The starting design is a 123-residue nanobody modelled against tail tubular protein A, a target listed as bacterial in origin. Every structure and binding effect described here is computed, and none has been measured. Residues are numbered sequentially along each chain, not by an antibody numbering scheme.

Target: MATKIDLVSAALVLIGDTPINSLIGNSRAQQVANALYDSIVKNELTKHRWGFARAKAQLALTTEVPVDQEWQSIYQLPADILFLIKLYPSVNYQIYGNKVYTNNTGPLYCDYIYDVPEANWPFYFSKMIEYALAKDFATSIRDSSASRVEMSAEYVNASRMARYTDSQQYPITPITSNPFVNVRY

Starting nanobody: QVQLVESGGGLVQAGGSLRLSCAASGFTSQPQRMGWYRQAPGKEREFVAAIAWISGITYYADSVKGRFTISRDNAKNTVYLQMNSLKPEDTAVYYCAVDLELGDLDEEDFDYWGQGTQVTVSS

The two are predicted to dock like this:
Amino acid sequence: MATKIDLVSAALVLIGDTPINSLIGNSRAQQVANALYDSIVKNELTKHRWGFARAKAQLALTTEVPVDQEWQSIYQLPADILFLIKLYPSVNYQIYGNKVYTNNTGPLYCDYIYDVPEANWPFYFSKMIEYALAKDFATSIRDSSASRVEMSAEYVNASRMARYTDSQQYPITPITSNPFVNVRY
Amino acid sequence: QVQLVESGGGLVQAGGSLRLSCAASGFTSQPQRMGWYRQAPGKEREFVAAIAWISGITYYADSVKGRFTISRDNAKNTVYLQMNSLKPEDTAVYYCAVDLELGDLDEEDFDYWGQGTQVTVSS
């Protein structure tokens, strides 16, 4: 089970720096970690279709009426959505903000990628994140091009292994023209 | 049916700025990401920037980070690339691209591509 402090500390150690026990403070390491962590993690969660980050949900129909009359219905997307994979039934739609505009009037389901908290990351993803942090920390904390090159190479290897491992642990179940085939829980 | 129309390219002096636009139409489903690639003569096409449509998360190649800004207008189905502090190395044809299924950014998995707009940065 990874925490933000554990991941930051591991990245610091990889570049030859001292681990931290807290993100509260004004050290260079703390300032850089607080500035970069969220963007690096969000980028890595969204660079690839992670199987561990996939979920399914029924969308709530809202009471709003579409302004332009092109669409009949507005549904609410999950609050933690990062990417929408597919809607069931398969319908035409547009997304504005965190809502789906469509002509569907019945139940609507989605298959999506969500913002998985660190505590729920598989080990291969956590390890990849350590290297992703380390490569940026190498220049931002240590001003070391050599460490950045080394950590970037380790990141590439970890990323490829993470994508491979994820595909083995979370095989993609084919989504057929029948959306209820994959509603097994 | 999917159309991507780039605009805003042109000639600019080093240190100058340009803003590229890409208007998208004809989609039956919301794209996952929209972005920009570029190709200089005799070189491979390279990733420049992308934005995730729902989350608004932005991605940049190291070579443009801090100088280029990607943004979107969901109401107009349009993505913008603000290019500042332009260098002669930025000279290329810039292609808008759309990713309907989430793929890897560095593997050119984008499903639809525009025809490109020329950006030329003179010294």
């Amino acid at each position: 089970m990874a925490t933000k402090i554990d991941l930051v500390s591991a990245a610091l150690v990889l570049i030859g720096d001292t681990p931290i026990n807290s993100l509260i403070g004004n050290s260079r390491a703390q300032q850089v970690a607080n500035a970069l962590y969220d963007s690096i993690v969000k980028n890595e969660l969204t660079k690839h279709r992670w199987g561990f980050a996939r979920a399914k949900a029924q969308l709530a129909l809202t009471t709003e009426v579409p302004v332009d009359q092109e669409w009949q219905s507005i549904y609410q997307l999950p609050a933690d959505i990062l990417f929408l994979i597919k809607l069931y039934p398969s319908v035409n739609y547009q997304i504005y903000g965190n809502k789906v505009y469509t002509n569907n009037t019945g139940p609507l389901y989605c298959d999506y990628i969500y913002d998985v908290p660190e505590a729920n990351w598989p080990f291969y993803f956590s390890k990849m994140i350590e290297y992703a942090l380390a490569k940026d920390f190498a220049t931002s904390i240590r001003d070391s091009s050599a460490s950045r090159v080394e950590m970037s190479a380790e990141y590439v290897n970890a990323s490829r292994m993470a994508r491979y491992t994820d595909s083995q642990q979370y095989p993609i179940t084919p989504i057929t023209s029948n959306p209820f085939v994959n509603v097994r829980y | 049916q999917v159309q991507l129309v780039e605009s805003g390219g042109g000639l600019v002096q080093a240190g100058g700025s340009l803003r590229l636009s890409c208007a998208a139409s004809g989609f039956t489903s919301q794209p996952q990401r929209m972005g920009w690639y570029r190709q200089a003569p005799g070189k491979e096409r390279e990733f420049v920037a992308a934005i995730a449509w729902i989350s608004g998360i932005t991605y940049y190649a190291d070579s443009v980070k801090g100088r280029f800004t990607i943004s979107r207008d969901n109401a107009k189905n349009t993505v913008y690339l603000q290019m500042n502090s332009l260098k002669p190395e930025d000279t290329a044809v810039y292609y808008c691209a759309v990713d309907l299924e989430l793929g890897d950014l560095d593997e050119e998995d984008f499903d639809y591509w525009g025809q490109g707009t020329q950006v030329t940065v003179s010294s």

The nanobody uses all three CDR loops. CDR1 lies against the target's Y93, I95, F83 and L84. CDR2 reaches from a hydrophobic patch around the target's I81 and F83 to the helix bearing K42, N43, T46 and K47. CDR3 sits by the target's H48 and R49. Salt bridges join the binder's D104 to target R163, and its framework residue D62 to target R148. Each design below is made from, and compared with, the baseline, meaning the best design so far.

## Design 1: R33->N

The binder's R33, in CDR1, hydrogen-bonds to the backbone of target T46 and packs against target F83. Substituting asparagine brings a large predicted loss, and the variant cannot be placed on the target with confidence. Arginine offers a long, partly nonpolar stem with hydrogen-bond donors at its tip. Asparagine is probably too short to do both jobs.

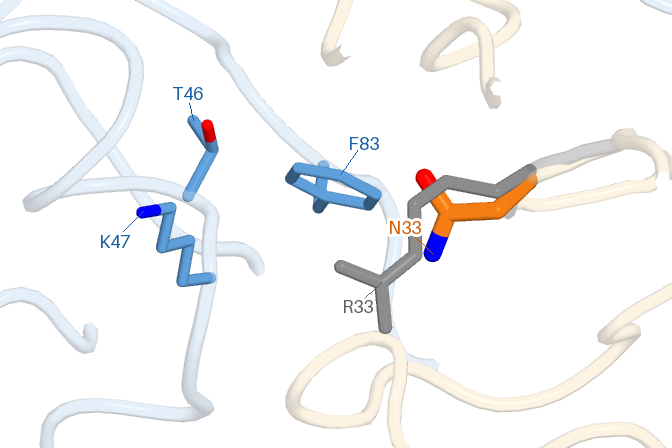
R33->N, laid onto the baseline pose near target T46, K47 and F83, with the old side chain gray, the new one orange and target residues blue. These views use one predicted model apiece and draw its polar contacts as dashes; only those that persist from model to model count as bonds in the text.

## Design 2: E101->D, L102->V, G103->L, L105->I

Of these CDR3 residues, only L102 makes substantial contact, resting on target R49 and F83. E101 grazes target R49, G103 grazes K47 and H48, and L105 grazes K47. Predicted binding is essentially unchanged, so the baseline stays. V102 keeps the leucine's partners and the other positions remain peripheral, which may explain why the set matters so little.

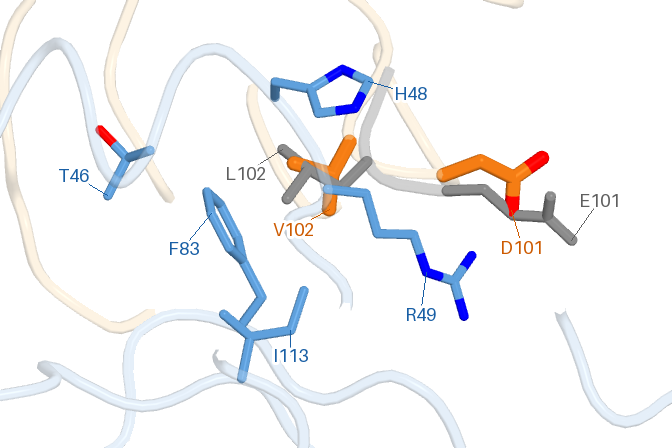
L102->V and E101->D, with target H48, R49 and F83.

## Design 3: Q32->N

In CDR1, Q32 lies against target F83 and L84 and hydrogen-bonds to the L84 backbone. With asparagine, the design performs about as well as the baseline in silico and is not adopted. The shorter amide retains the hydrogen bond and the F83 contact but no longer packs on L84, suggesting that this extra packing is dispensable.

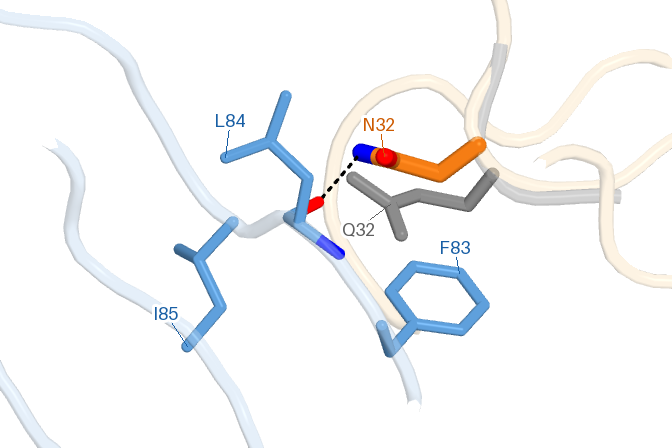
Q32->N beside target F83, L84 and I85.

## Design 4: I54->F

CDR2's I54 nestles among target L77, I81, L84 and I95. Phenylalanine leaves predicted affinity about where it was, and the baseline stands. The ring contacts I81 and I95 but gives up L77 and L84, while binder S55 loses target L82. Elsewhere, binder Q32 gains a hydrogen bond to target Y93, and binder D62 a salt bridge to target K135. These gains and losses may simply cancel.

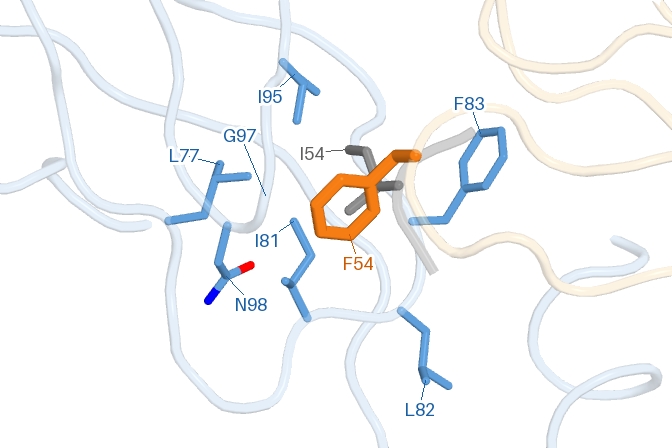
I54->F among target L77, I81, F83 and I95.

## Design 5: T28->N

T28 sits at the edge of CDR1, only brushing target V91, N92 and Y93. The substitution yields no appreciable predicted gain or loss and is set aside. N28 still skims N92 and Y93. Swapping one small polar residue for another at the rim probably changes little.

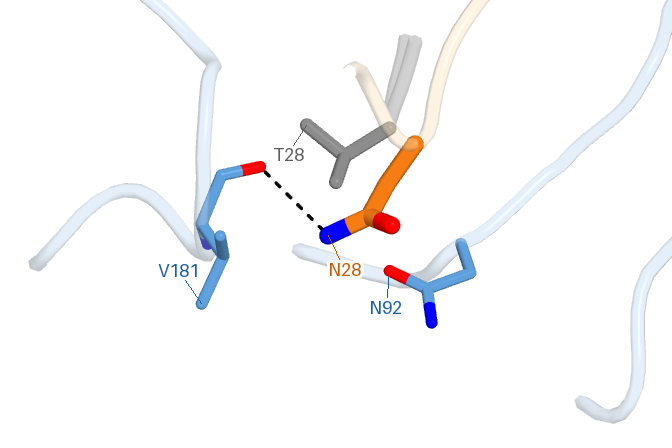
T28->N with target N92 and V181.

## Design 6: I57->D

The binder's I57, in CDR2, leans on K42 and N43 of the target helix. The aspartate variant is expected to be a much weaker binder, and no reliable pose emerges. A negative charge near a lysine might look attractive, but lysine also has a hydrocarbon stem that isoleucine can cover. Aspartate likely forfeits that packing and is costly to pull out of water.

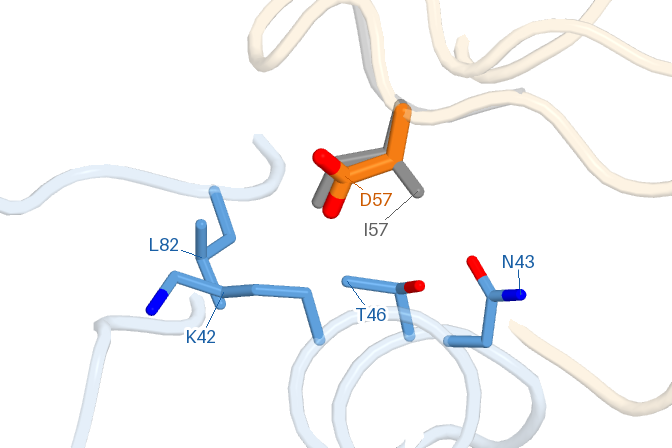
I57->D, laid onto the baseline pose near target K42, N43, T46 and L82.

## Design 7: S55->T, I57->L, E101->D, L105->D

In CDR2, S55 contacts target L82 and I57 contacts K42 and N43. In CDR3, E101 and L105 lightly touch target R49 and K47, respectively. The combination underperforms badly in silico, with no trustworthy placement. E101->D was tolerated in design 2, so suspicion falls on the others. Altered branching in CDR2 or the new charge at 105 could be responsible, but this design cannot separate them.

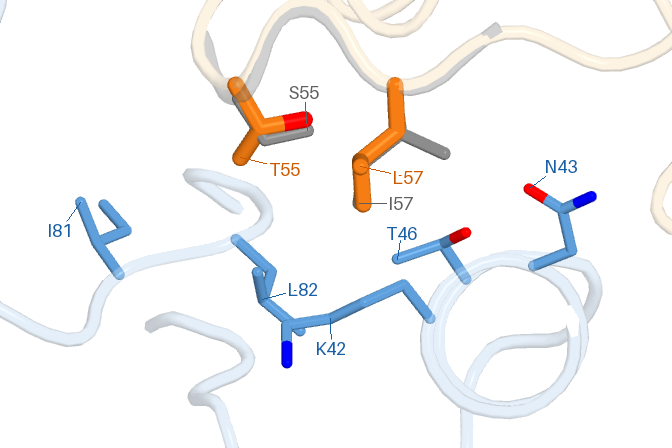
I57->L and S55->T, laid onto the baseline pose near target K42, N43 and L82.

## Design 8: S29->E, S55->D, L102->V, G103->V

These substitutions span all three loops. The binder's S29 rests on target Y93, S55 on L82, and L102 on R49 and F83, while G103 just reaches K47 and H48. Predicted affinity decreases sharply, and the pose becomes uncertain. Design 2 accommodated V102 and a larger residue at 103. The carboxylates placed beside aromatic and aliphatic surfaces are therefore plausible culprits, though neither is tested alone.

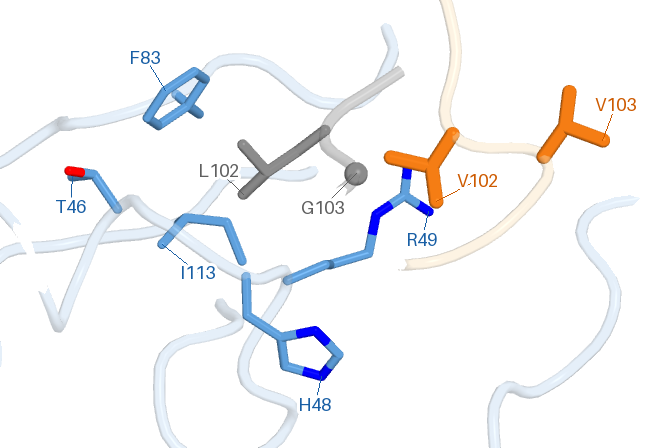
L102->V and G103->V, laid onto the baseline pose near target H48, R49 and F83.

## Design 9: S29->L, W53->M, I57->V, Y59->R

The binder's S29 contacts target Y93, W53 grazes I95, and I57 contacts K42 and N43. Y59, in CDR2, lies along target N43, T46 and K47 and hydrogen-bonds to T46. Predicted binding is greatly reduced, leaving no dependable model of the new contacts. Arginine at 59 would replace a flat ring with a positive charge near target lysines, which may be unfavorable, but any of the other substitutions could contribute.

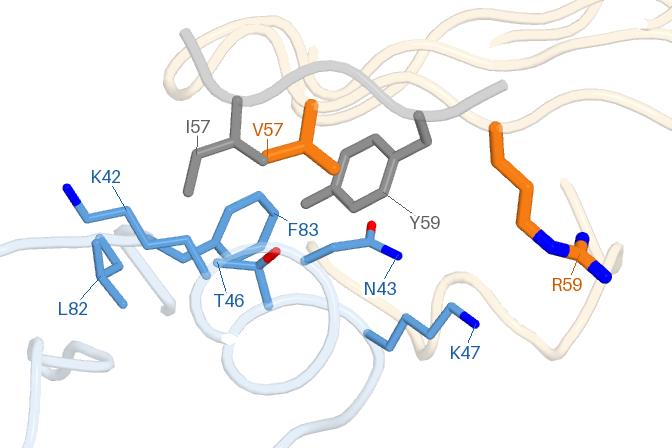
Y59->R and I57->V with target K42, N43, T46 and K47.

## Design 10: T28->Q, Q32->M, I54->F, Y59->L

The binder's T28 is peripheral, Q32 hydrogen-bonds to the target's L84 backbone, I54 sits in the hydrophobic patch, and Y59 covers the helix at N43, T46 and K47. The result is a large predicted loss, without a convincing pose. I54->F alone was neutral, as was a different substitution at 28. Losing the amide at 32 or the ring at 59 thus seems the likelier cause.

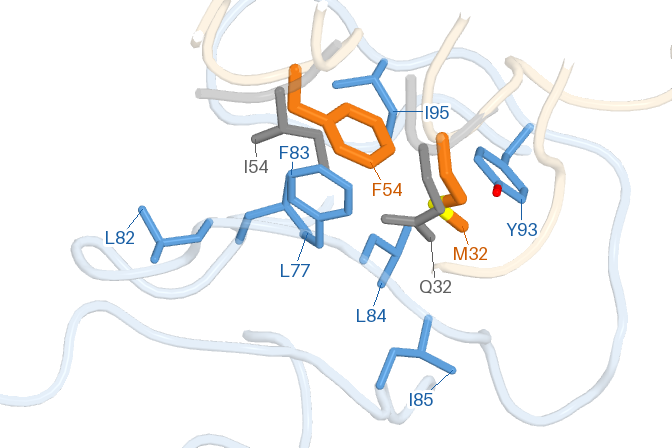
I54->F and Q32->M with target L77, F83, L84 and I95.

## Design 11: L102->F

This substitution enlarges the CDR3 side chain that lies against target R49 and F83. The design is expected to bind about as well as the baseline, which is retained. F102 keeps both partners, and its backbone now hydrogen-bonds to R49. Neither that bond nor the added bulk appears to offer a net advantage.

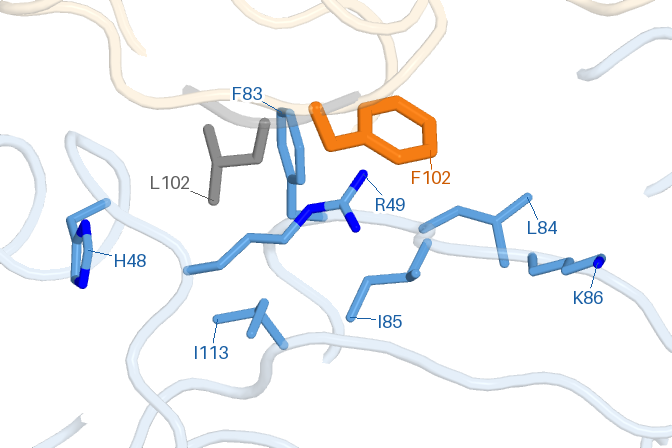
L102->F near target R49, F83, I85 and K86.

## Design 12: A52->V

In CDR2, the methyl group of A52 touches target F83. With valine, predicted affinity increases, and this design becomes the baseline. V52 packs on the same ring, and its larger nonpolar surface probably fills the space more snugly. That is only an inference, since no new partner appears. The binder's I54 even loses its packing on target L84, and Y59 its packing on T46.

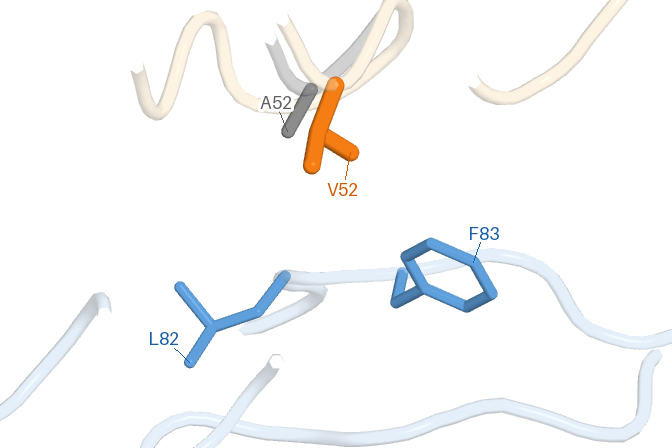
A52->V beside target L82 and F83.

## Design 13: Q30->D

In the new baseline, CDR1's Q30 lies against target Y93 and I95. The aspartate variant falls far short in silico and has no credible pose, so it is dropped. Aspartate is shorter than glutamine and charged, and probably makes a poor neighbor for these aromatic and aliphatic side chains.

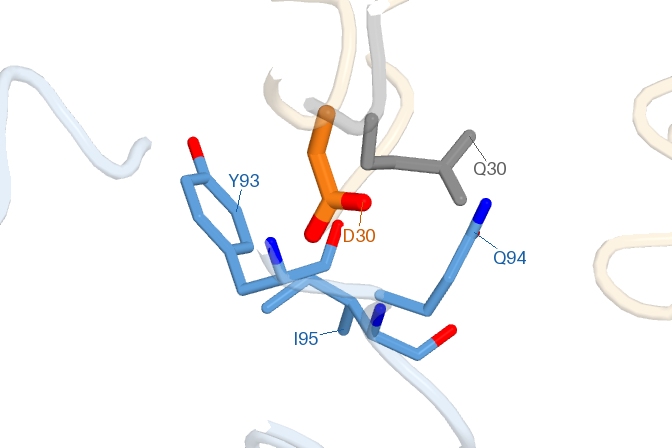
Q30->D, laid onto the baseline pose near target Y93, Q94 and I95.

## Design 14: L102->G

Here the binder loses the side chain that packs on target R49 and F83. Predicted binding is greatly improved, and G102 joins V52 in the baseline. The glycine backbone hydrogen-bonds to target R49 and to the backbone of I85. The binder's E101 now packs against target K86 and forms a salt bridge with it, while D106 reaches target K47.

Glycine's small size and flexibility plausibly let CDR3 settle closer to the target strand, in a way that leucine, valine and phenylalanine do not. F102 also bonded to R49 without benefit, so the I85 and K86 contacts are the more persuasive explanation.

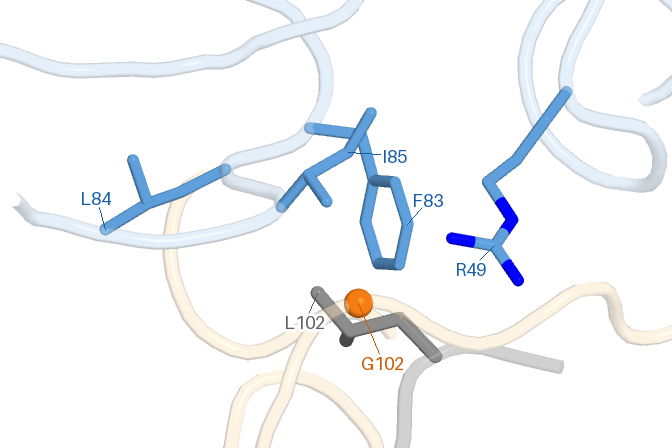
L102->G with target R49, F83, L84 and I85.

## Design 15: S29->A, I54->L, T58->D, Y59->F

In the baseline, the binder's S29 packs on target Y93 and hydrogen-bonds to the backbones of V91 and Y93. I54 contacts target L77, I81 and I95, the T58 backbone bonds to N43, and Y59 lies along the helix with a hydrogen bond to T46. The combination outperforms the baseline in silico and is carried forward.

A29 and F59 keep their packing but shed those hydrogen bonds, suggesting the hydroxyls are dispensable. L54 trades target L77 for F83, and D58 preserves the backbone bond to N43. In CDR3, D104 gains a hydrogen bond to the target's R49 backbone, while D106 loses its contacts with target K47 and R163. Better nonpolar fit may underlie the predicted gain, but no single substitution can be credited.

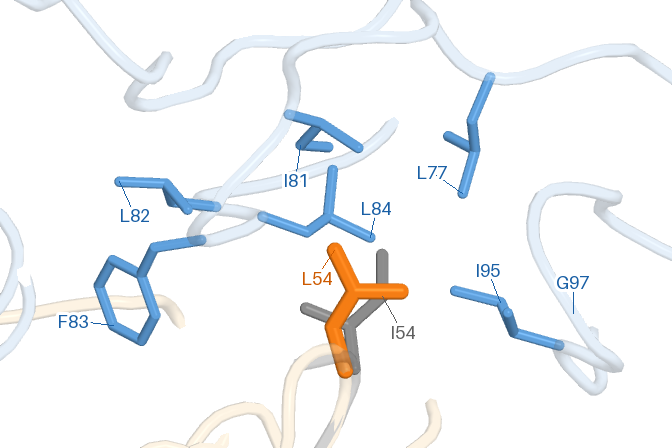
I54->L among target L77, I81, F83 and I95.

## What the predictions favor

The best design overall is design 15, which carries S29->A, A52->V, I54->L, T58->D, Y59->F and L102->G. Its interface is modelled with confidence, and it is expected to be a much stronger binder than the starting nanobody.

Final nanobody: QVQLVESGGGLVQAGGSLRLSCAASGFTAQPQRMGWYRQAPGKEREFVAAIVWLSGIDFYADSVKGRFTISRDNAKNTVYLQMNSLKPEDTAVYYCAVDLEGGDLDEEDFDYWGQGTQVTVSS

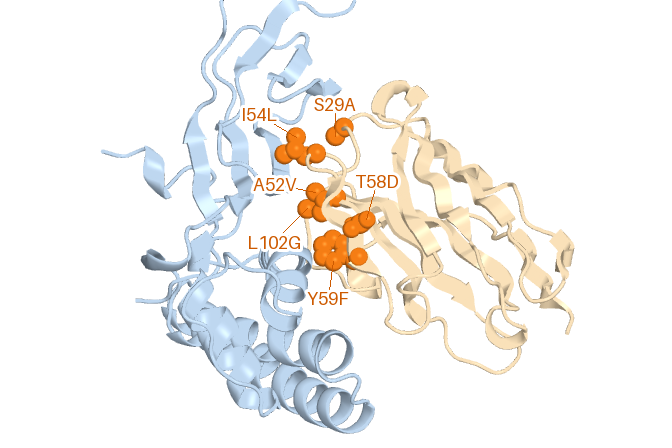
The final complex, with the target pale blue, the binder pale orange and side chains that differ from the start shown as orange spheres.

The predictions favor close nonpolar packing around target F83, with valine at binder position 52 and a hydrophobic residue at 54. Along the target helix, they favor isoleucine at 57 and an aromatic ring at 59, although the evidence for that ring comes only from combined substitutions.

Exposed target backbone provides the polar anchors. These suit the binder's long R33, which reaches target T46, and glutamine at 30, which bonds to target I95. Position 32 accepts either amide. Glycine at 102 gives the clearest predicted gain, bringing the CDR3 backbone to target I85 and E101 to target K86.

The substitutions to avoid are asparagine at 33 and aspartate at 30 or 57, and extra bulk at 54 or 102 brings no predicted benefit. Acidic residues look best placed where they can pair with a target charge, as E101 and D62 do, and are disfavored where they would replace close nonpolar packing.